# Side-chain replacements in a nanobody against a Nocardia peritrophin-A domain protein

The target is a chitin binding peritrophin-A domain-containing protein from an unclassified Nocardia, possibly represented here by a single domain.

Target sequence: MTTGATNQRTQVDFFDCTGKPDGNYVHPHDCTMFMSCVAGQYAYERMSADCHVDPDNCPTGRLHYDHAQNACLWSYEAGCVTDPAGAMGVAPNYI

Starting nanobody (VHH) sequence: QVQLQESGGGLVQAGGSLRLSCTASGRTIIFFSMGWFRQAPGKDREFVAAISGGDGSTDNAGSVKGRFTISRDNAKNTVYLQMNSLKPEDTAVYYCAAEPGFTIDPDDPELYWGQGTQVTVSS

Predicted structure:
Amino acid sequence: MTTGATNQRTQVDFFDCTGKPDGNYVHPHDCTMFMSCVAGQYAYERMSADCHVDPDNCPTGRLHYDHAQNACLWSYEAGCVTDPAGAMGVAPNYI
Amino acid sequence: QVQLQESGGGLVQAGGSLRLSCTASGRTIIFFSMGWFRQAPGKDREFVAAISGGDGSTDNAGSVKGRFTISRDNAKNTVYLQMNSLKPEDTAVYYCAAEPGFTIDPDDPELYWGQGTQVTVSS
């Protein structure tokens, strides 16, 4: 567990960045986290900010990631829906 | 889309103080982790200080610990770096940075960056 204001990104293998531009993405299972892709290859799991100190605005204890704004917001503002299919790479459609 | 603008740089004698400001536009910084980095001529950009978007926790690089203090004024959408006991080796362009996570990752290539402000510390 990292404390303070800095942390190295946690690389994971459950999220396929193939065909995904560098940037941040909705986490497949948890709106209090988000994914980062680098070079169409490296996937990093990131945590949103802890907001337990403000329980009226922060009932889940953490902010939720909003992909459209590329920001972590109060859960009622973020409109986050987890996207398990988003963990798959972008591949040609074989029809 | 957040835009960051640094200010407050300048020339100062060793032992002196400066306060840098970084004002954000396009989005409130209340939910962002914010940081300061610096780059001296011929050197890689290095981490200086960060403040968490969540609980306001701070971290400083070892070289500036006890001398520099990062703080935030959410009403002004501004992050500050108070630099005390300045040394010639603090001479650099100072950059403000932001990202949406709980913490700043100094190695993240997708940080939002300001344009930089020059700090020069004379001996």

Numbering is sequential along each chain and follows no antibody scheme. The site spans the target's N-terminal loop through R9, strand residues including F34, R46, M47 and N70 to L73, and loop residues including D22, S48 to C51, R62, L63 and W74. The effects described come from computed structures and their interfaces, and none has been confirmed by experiment. Each candidate makes replacements in the binder, starting from the best design so far.

## D59I

D59I reduces predicted binding. In CDR2, D59 lies against target G4 and A5 and hydrogen-bonds to A5 and T6. Isoleucine cannot make those bonds, which may be why the candidate has no reliable placement on the target.

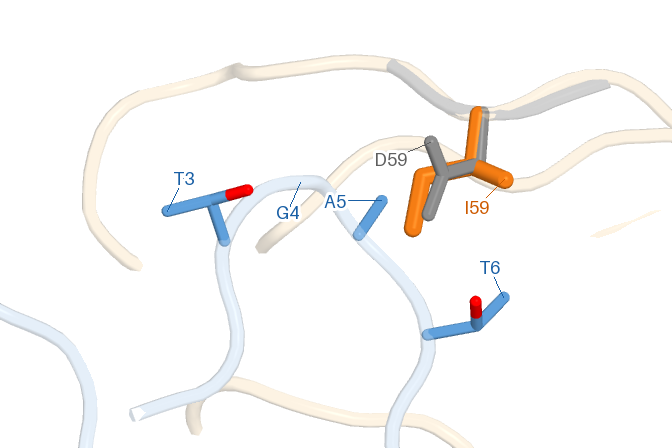
D59I is overlaid on the earlier pose near target G4, A5 and T6, with the old side chain gray, the new orange and the target blue. Each close-up shows one of several predicted models, with close polar atoms joined by dashes; the discussion ignores those that don't recur across predictions.

## E99D and G101V

E99D with G101V lowers predicted affinity. In CDR3, E99 forms a salt bridge with target R46, while G101 grazes target F34 and M47. Shortening the acid or crowding the glycine position could be responsible, but the new pose is too uncertain to tell.

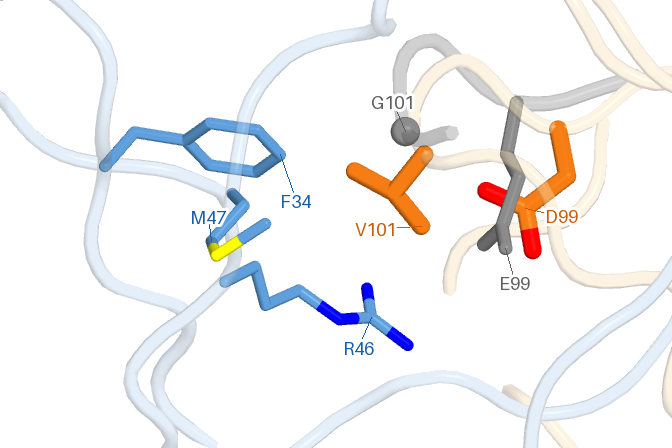
E99D and G101V are shown with target F34, R46 and M47.

## A50M and D59Q

The pair A50M and D59Q is disfavored by the calculation. Both original CDR2 residues touch target A5. Longer side chains may fit poorly against this loop, although no dependable pose emerges.

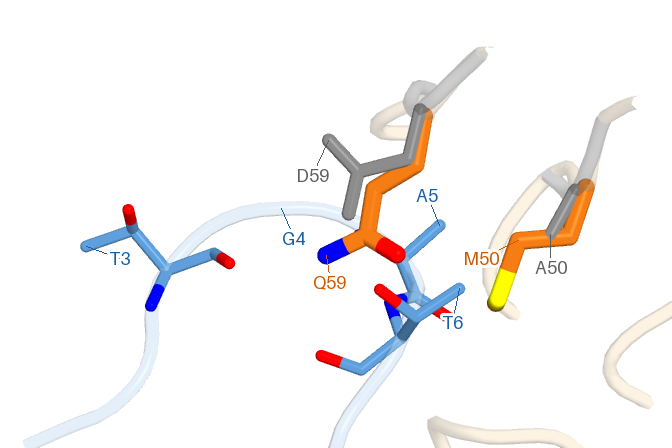
A50M and D59Q are overlaid on the earlier pose beside target T3 to T6.

## G53F and D108Q

With G53F and D108Q, predicted affinity decreases. G53 in CDR2 only brushes target A49, whereas D108 in CDR3 pairs with target R9 and R46. Neutral glutamine cannot keep those salt bridges, and phenylalanine adds considerable bulk. The new contacts are unresolved.

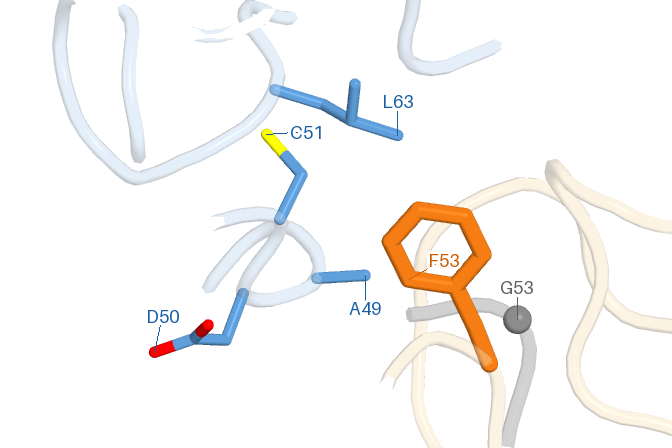
G53F is shown with target A49, D50, C51 and L63.

## E110L

E110L improves predicted binding and is carried forward. The CDR3 glutamate sits close to the like charge of target D22. Leucine keeps the contact with target G23 and also rests against D22, so relief of repulsion is the likely benefit.

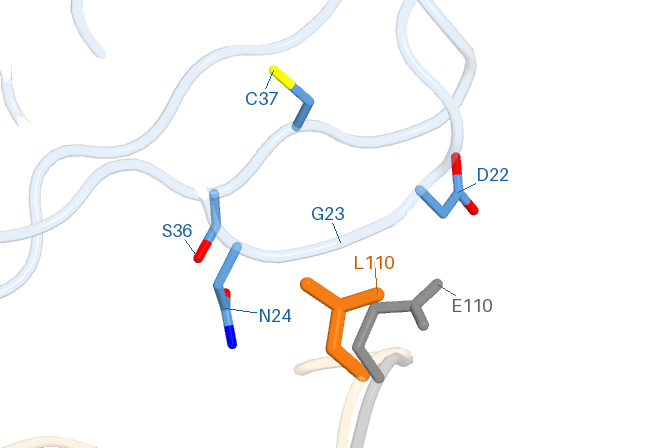
E110L is shown with target D22, G23 and S36.

## G54R and L110F

Predicted affinity is much lower with G54R and L110F. G54 in CDR2 lightly touches target A49 and D50, and L110 meets target D22 and G23. Either larger side chain might crowd the interface, but there is no credible pose to distinguish them.

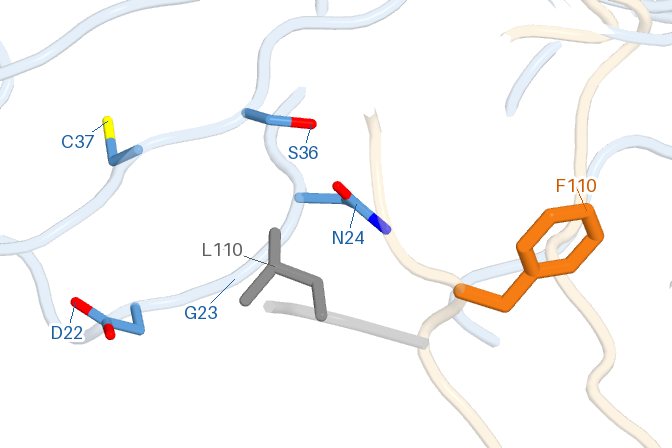
L110F is overlaid on the earlier pose near target D22 and G23.

## G53A and F102D

G53A and F102D increase predicted affinity, and both are kept. In CDR3, D102 preserves the backbone hydrogen bond to target M47, trades contact with target D50 for S48, and gains a salt bridge with target R62. Binder A53 hardly touches the target, and binder D55 loses contacts. The new charge pair is a plausible cause, though it is not isolated.

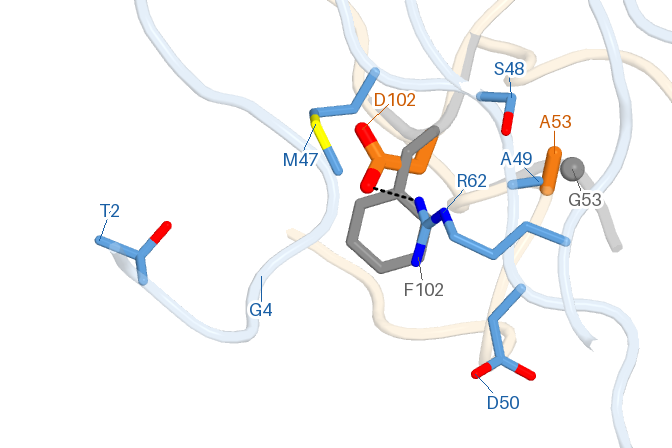
G53A and F102D are shown with target M47, A49 and R62.

## G101M and D107P

G101M with D107P is strongly disfavored by the calculation. G101 lies near target F34, M47, S48 and C72, where methionine may not fit. The backbone of binder D107 hydrogen-bonds to target R9, and proline could distort this stretch of CDR3. The candidate cannot be placed reliably.

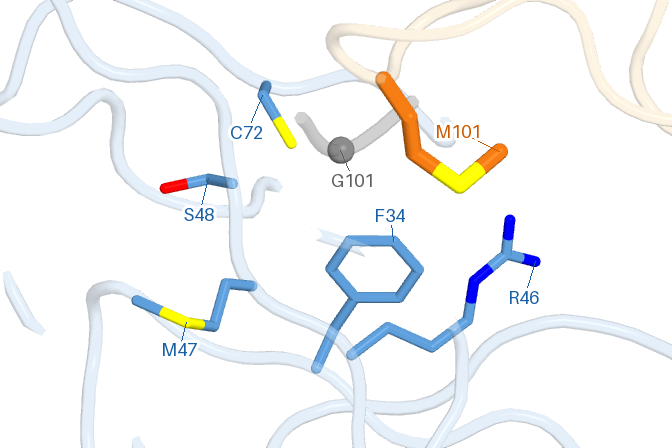
G101M is shown among target F34, M47, S48 and C72.

## R27L and A53M

R27L and A53M reduce predicted binding. In CDR1, R27 touches target Q69, whereas L27 finds no lasting partner. M53 reaches target A49 and L63, but this packing either fails to offset the loss or carries its own cost.

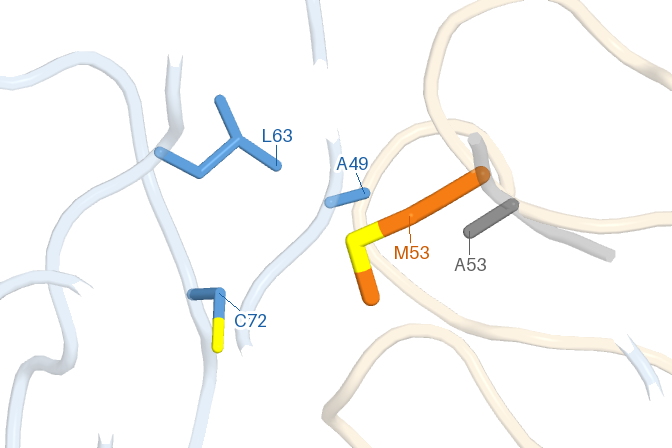
A53M is shown with target A49, L63 and C72.

## E99T and T103D

Predicted affinity decreases sharply with E99T and T103D. The nanobody adopts a different pose, without the salt bridge from position 99 to target R46 or the contact from position 103 to target A5. Little replaces them: T99 just grazes target L63, and D103 has no stable contact.

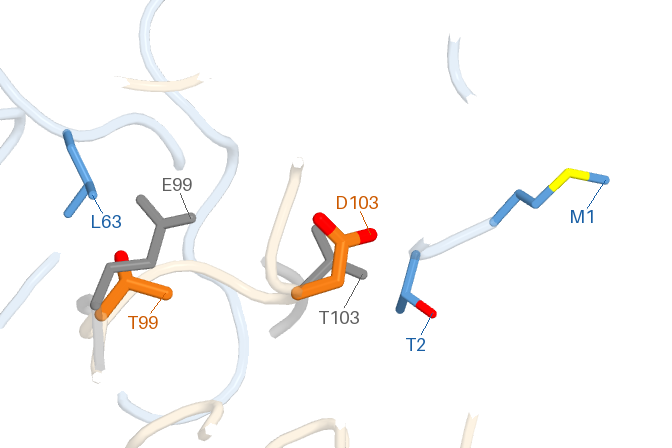
E99T and T103D appear near target M1, T2 and L63, with the old binder overlaid on the new pose.

## F31D and P109M

The candidate with F31D and P109M is much less likely to bind, by the model. F31 in CDR1 covers target L63, C72, L73 and W74, and P109 in CDR3 rests on target V38. A carboxylate probably suits the hydrophobic patch poorly, but the pose is uncertain and P109M may contribute.

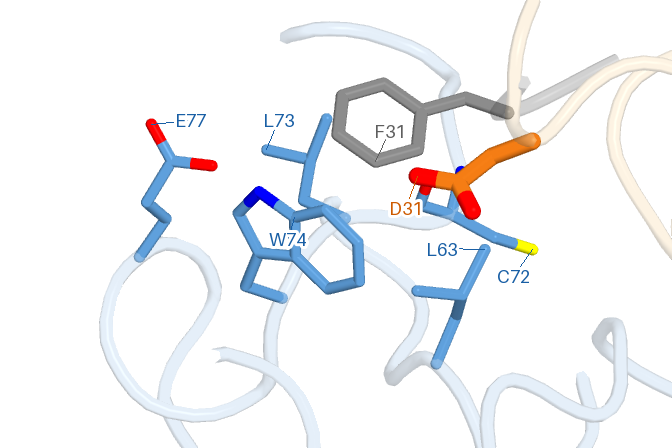
F31D is overlaid on the earlier pose beside target L63, L73 and W74.

## G54V and D105G

G54V and D105G give higher predicted affinity and enter the best design so far. In a shifted pose, V54 reaches target C51, L63 and W74, a nonpolar surface suited to valine. G105 in CDR3 gives up a salt bridge with target R9, while binder E99 gains one, which may compensate.

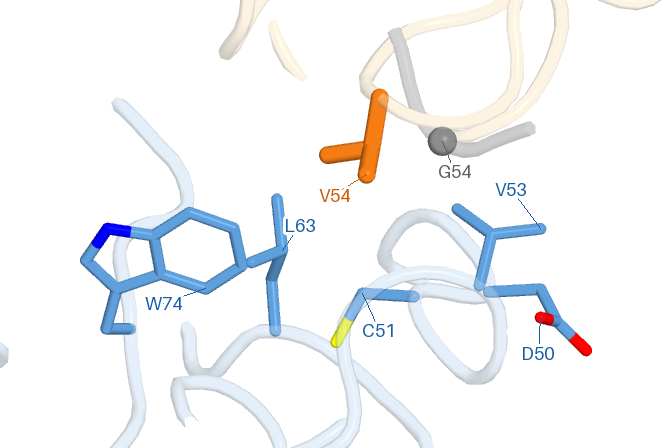
G54V appears near target C51, L63 and W74, with the old binder overlaid on the new pose.

## A53Q

A53Q lowers predicted affinity. Glutamine makes fuller contact with target A49, but the pose shifts. Despite gains elsewhere, binder V54 loses target L63 and binder R27 loses target Q69. Bulk at position 53 therefore seems to displace more useful contacts.

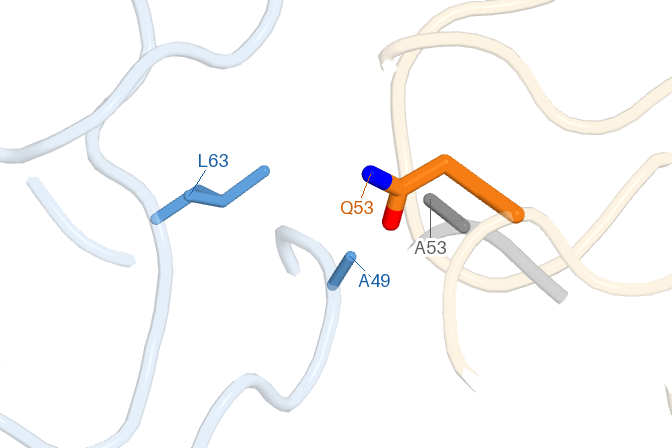
A53Q is shown with target A49 and L63.

## D102F and Y112F

The calculation disfavors D102F with Y112F. F102 keeps the backbone bond to target M47 but loses the salt bridge with target R62. F112, at the end of CDR3, loses the hydrogen bond to target N70. Either polar interaction could account for the decline.

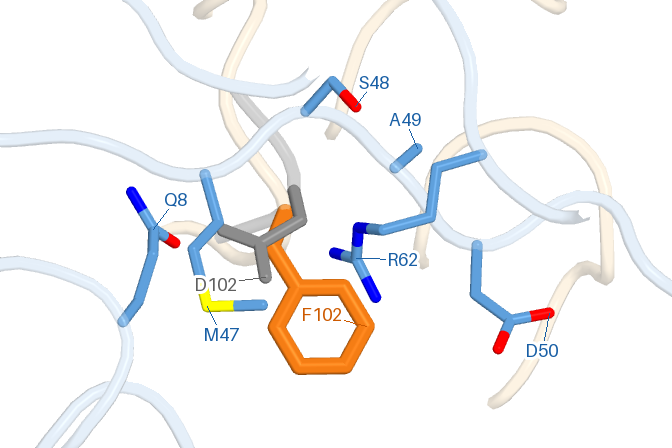
D102F is shown with target Q8, M47 and R62.

## V54M and E99D

Predicted binding is improved by V54M and E99D, and both are retained. As the pose shifts, the longer, flexible methionine keeps valine's contacts and adds target A49 and V53. D99 pairs with target R46 but no longer with R9. Wider nonpolar packing may explain the gain. Tolerance of E99D here also points to G101V as the earlier liability, although the backgrounds differ.

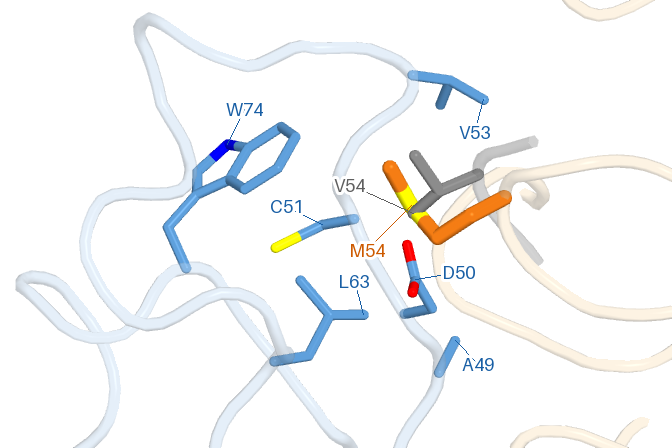
V54M is shown with target A49, C51, V53, L63 and W74.

## D55L and P106F

D55L and P106F leave predicted binding essentially unchanged and are not kept. L55 in CDR2 meets target D50 and V53, and F106 in CDR3 meets target N7 and R9, where the originals make only slight contact. However, the pose shifts, separating binder M54 from target V53 and binder P100 from target F34 and A71. Gains and losses may cancel.

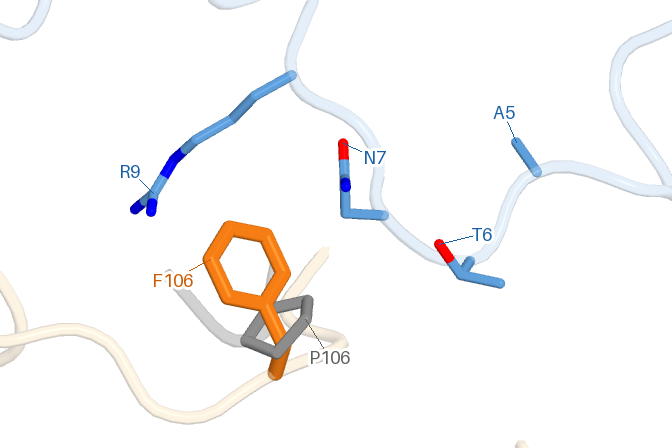
P106F is shown with target A5, N7 and R9.

## S52H and P100R

S52H and P100R greatly reduce predicted binding. In CDR3, P100 sits against target F34, N70 and A71. Arginine hydrogen-bonds to N70 in a shifted pose but leaves the other two, suggesting that polar bonds cannot replace proline's compact fit. In CDR2, H52 loses serine's faint contact with target M1.

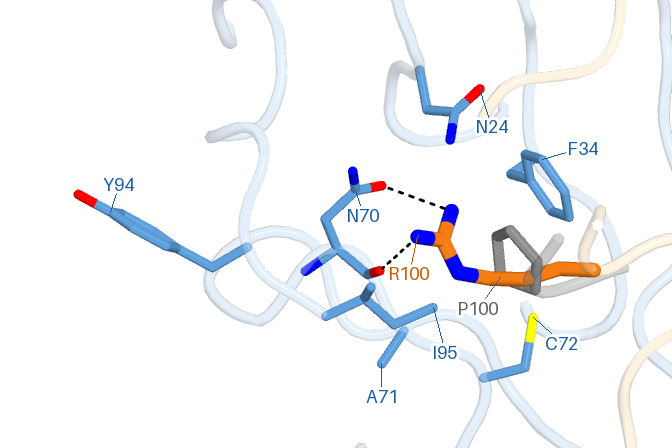
P100R is shown with target F34, N70, A71 and I95.

## F31H and P100A

With F31H and P100A, predicted affinity is far lower. H31 retains target L63, L73 and W74 and adds a hydrogen bond to W74, while A100 retains only target F34. Histidine's polarity, or the loss of proline's packing and rigidity, may matter, but the contacts alone do not explain so large a drop.

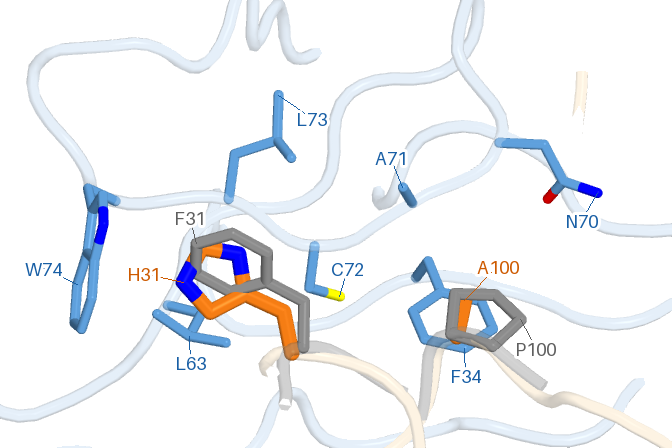
F31H and P100A are shown with target F34, L63, N70 and W74.

## G53A, G54M, E99D, F102D, D105G and E110L combined

The best design overall carries these replacements and has much higher predicted affinity than the start.

Final sequence: QVQLQESGGGLVQAGGSLRLSCTASGRTIIFFSMGWFRQAPGKDREFVAAISAMDGSTDNAGSVKGRFTISRDNAKNTVYLQMNSLKPEDTAVYYCAADPGDTIGPDDPLLYWGQGTQVTVSS

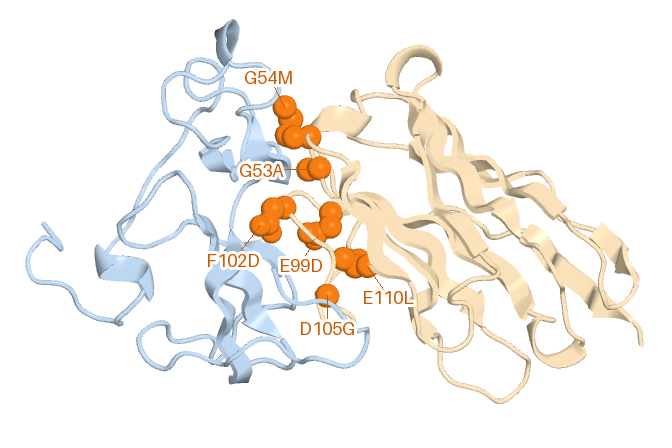
The final complex shows the target in pale blue, the binder in pale orange and the changed side chains as orange spheres.

The predictions favor nonpolar cover for target L63 and W74, supplied by binder F31 and M54, and a compact proline at binder position 100 against target F34, N70 and A71. They favor acids facing the target's arginines: binder 99 with R46, 102 with R62, and 108 with R9 and R46. Binder R27 and Y112 add hydrogen bonds to target Q69 and N70, and binder P109 adds packing around target V38. Most of these preferences are inferred from paired replacements.

Single replacements support aspartate over isoleucine at binder 59, alanine over glutamine at 53, and leucine over glutamate at 110, although L110 is not a main contact in the final pose. By the model, a binder should avoid bulk at 53 and 101, polar side chains at 31, loss of the acids facing the arginines, and negative charge beside target D22.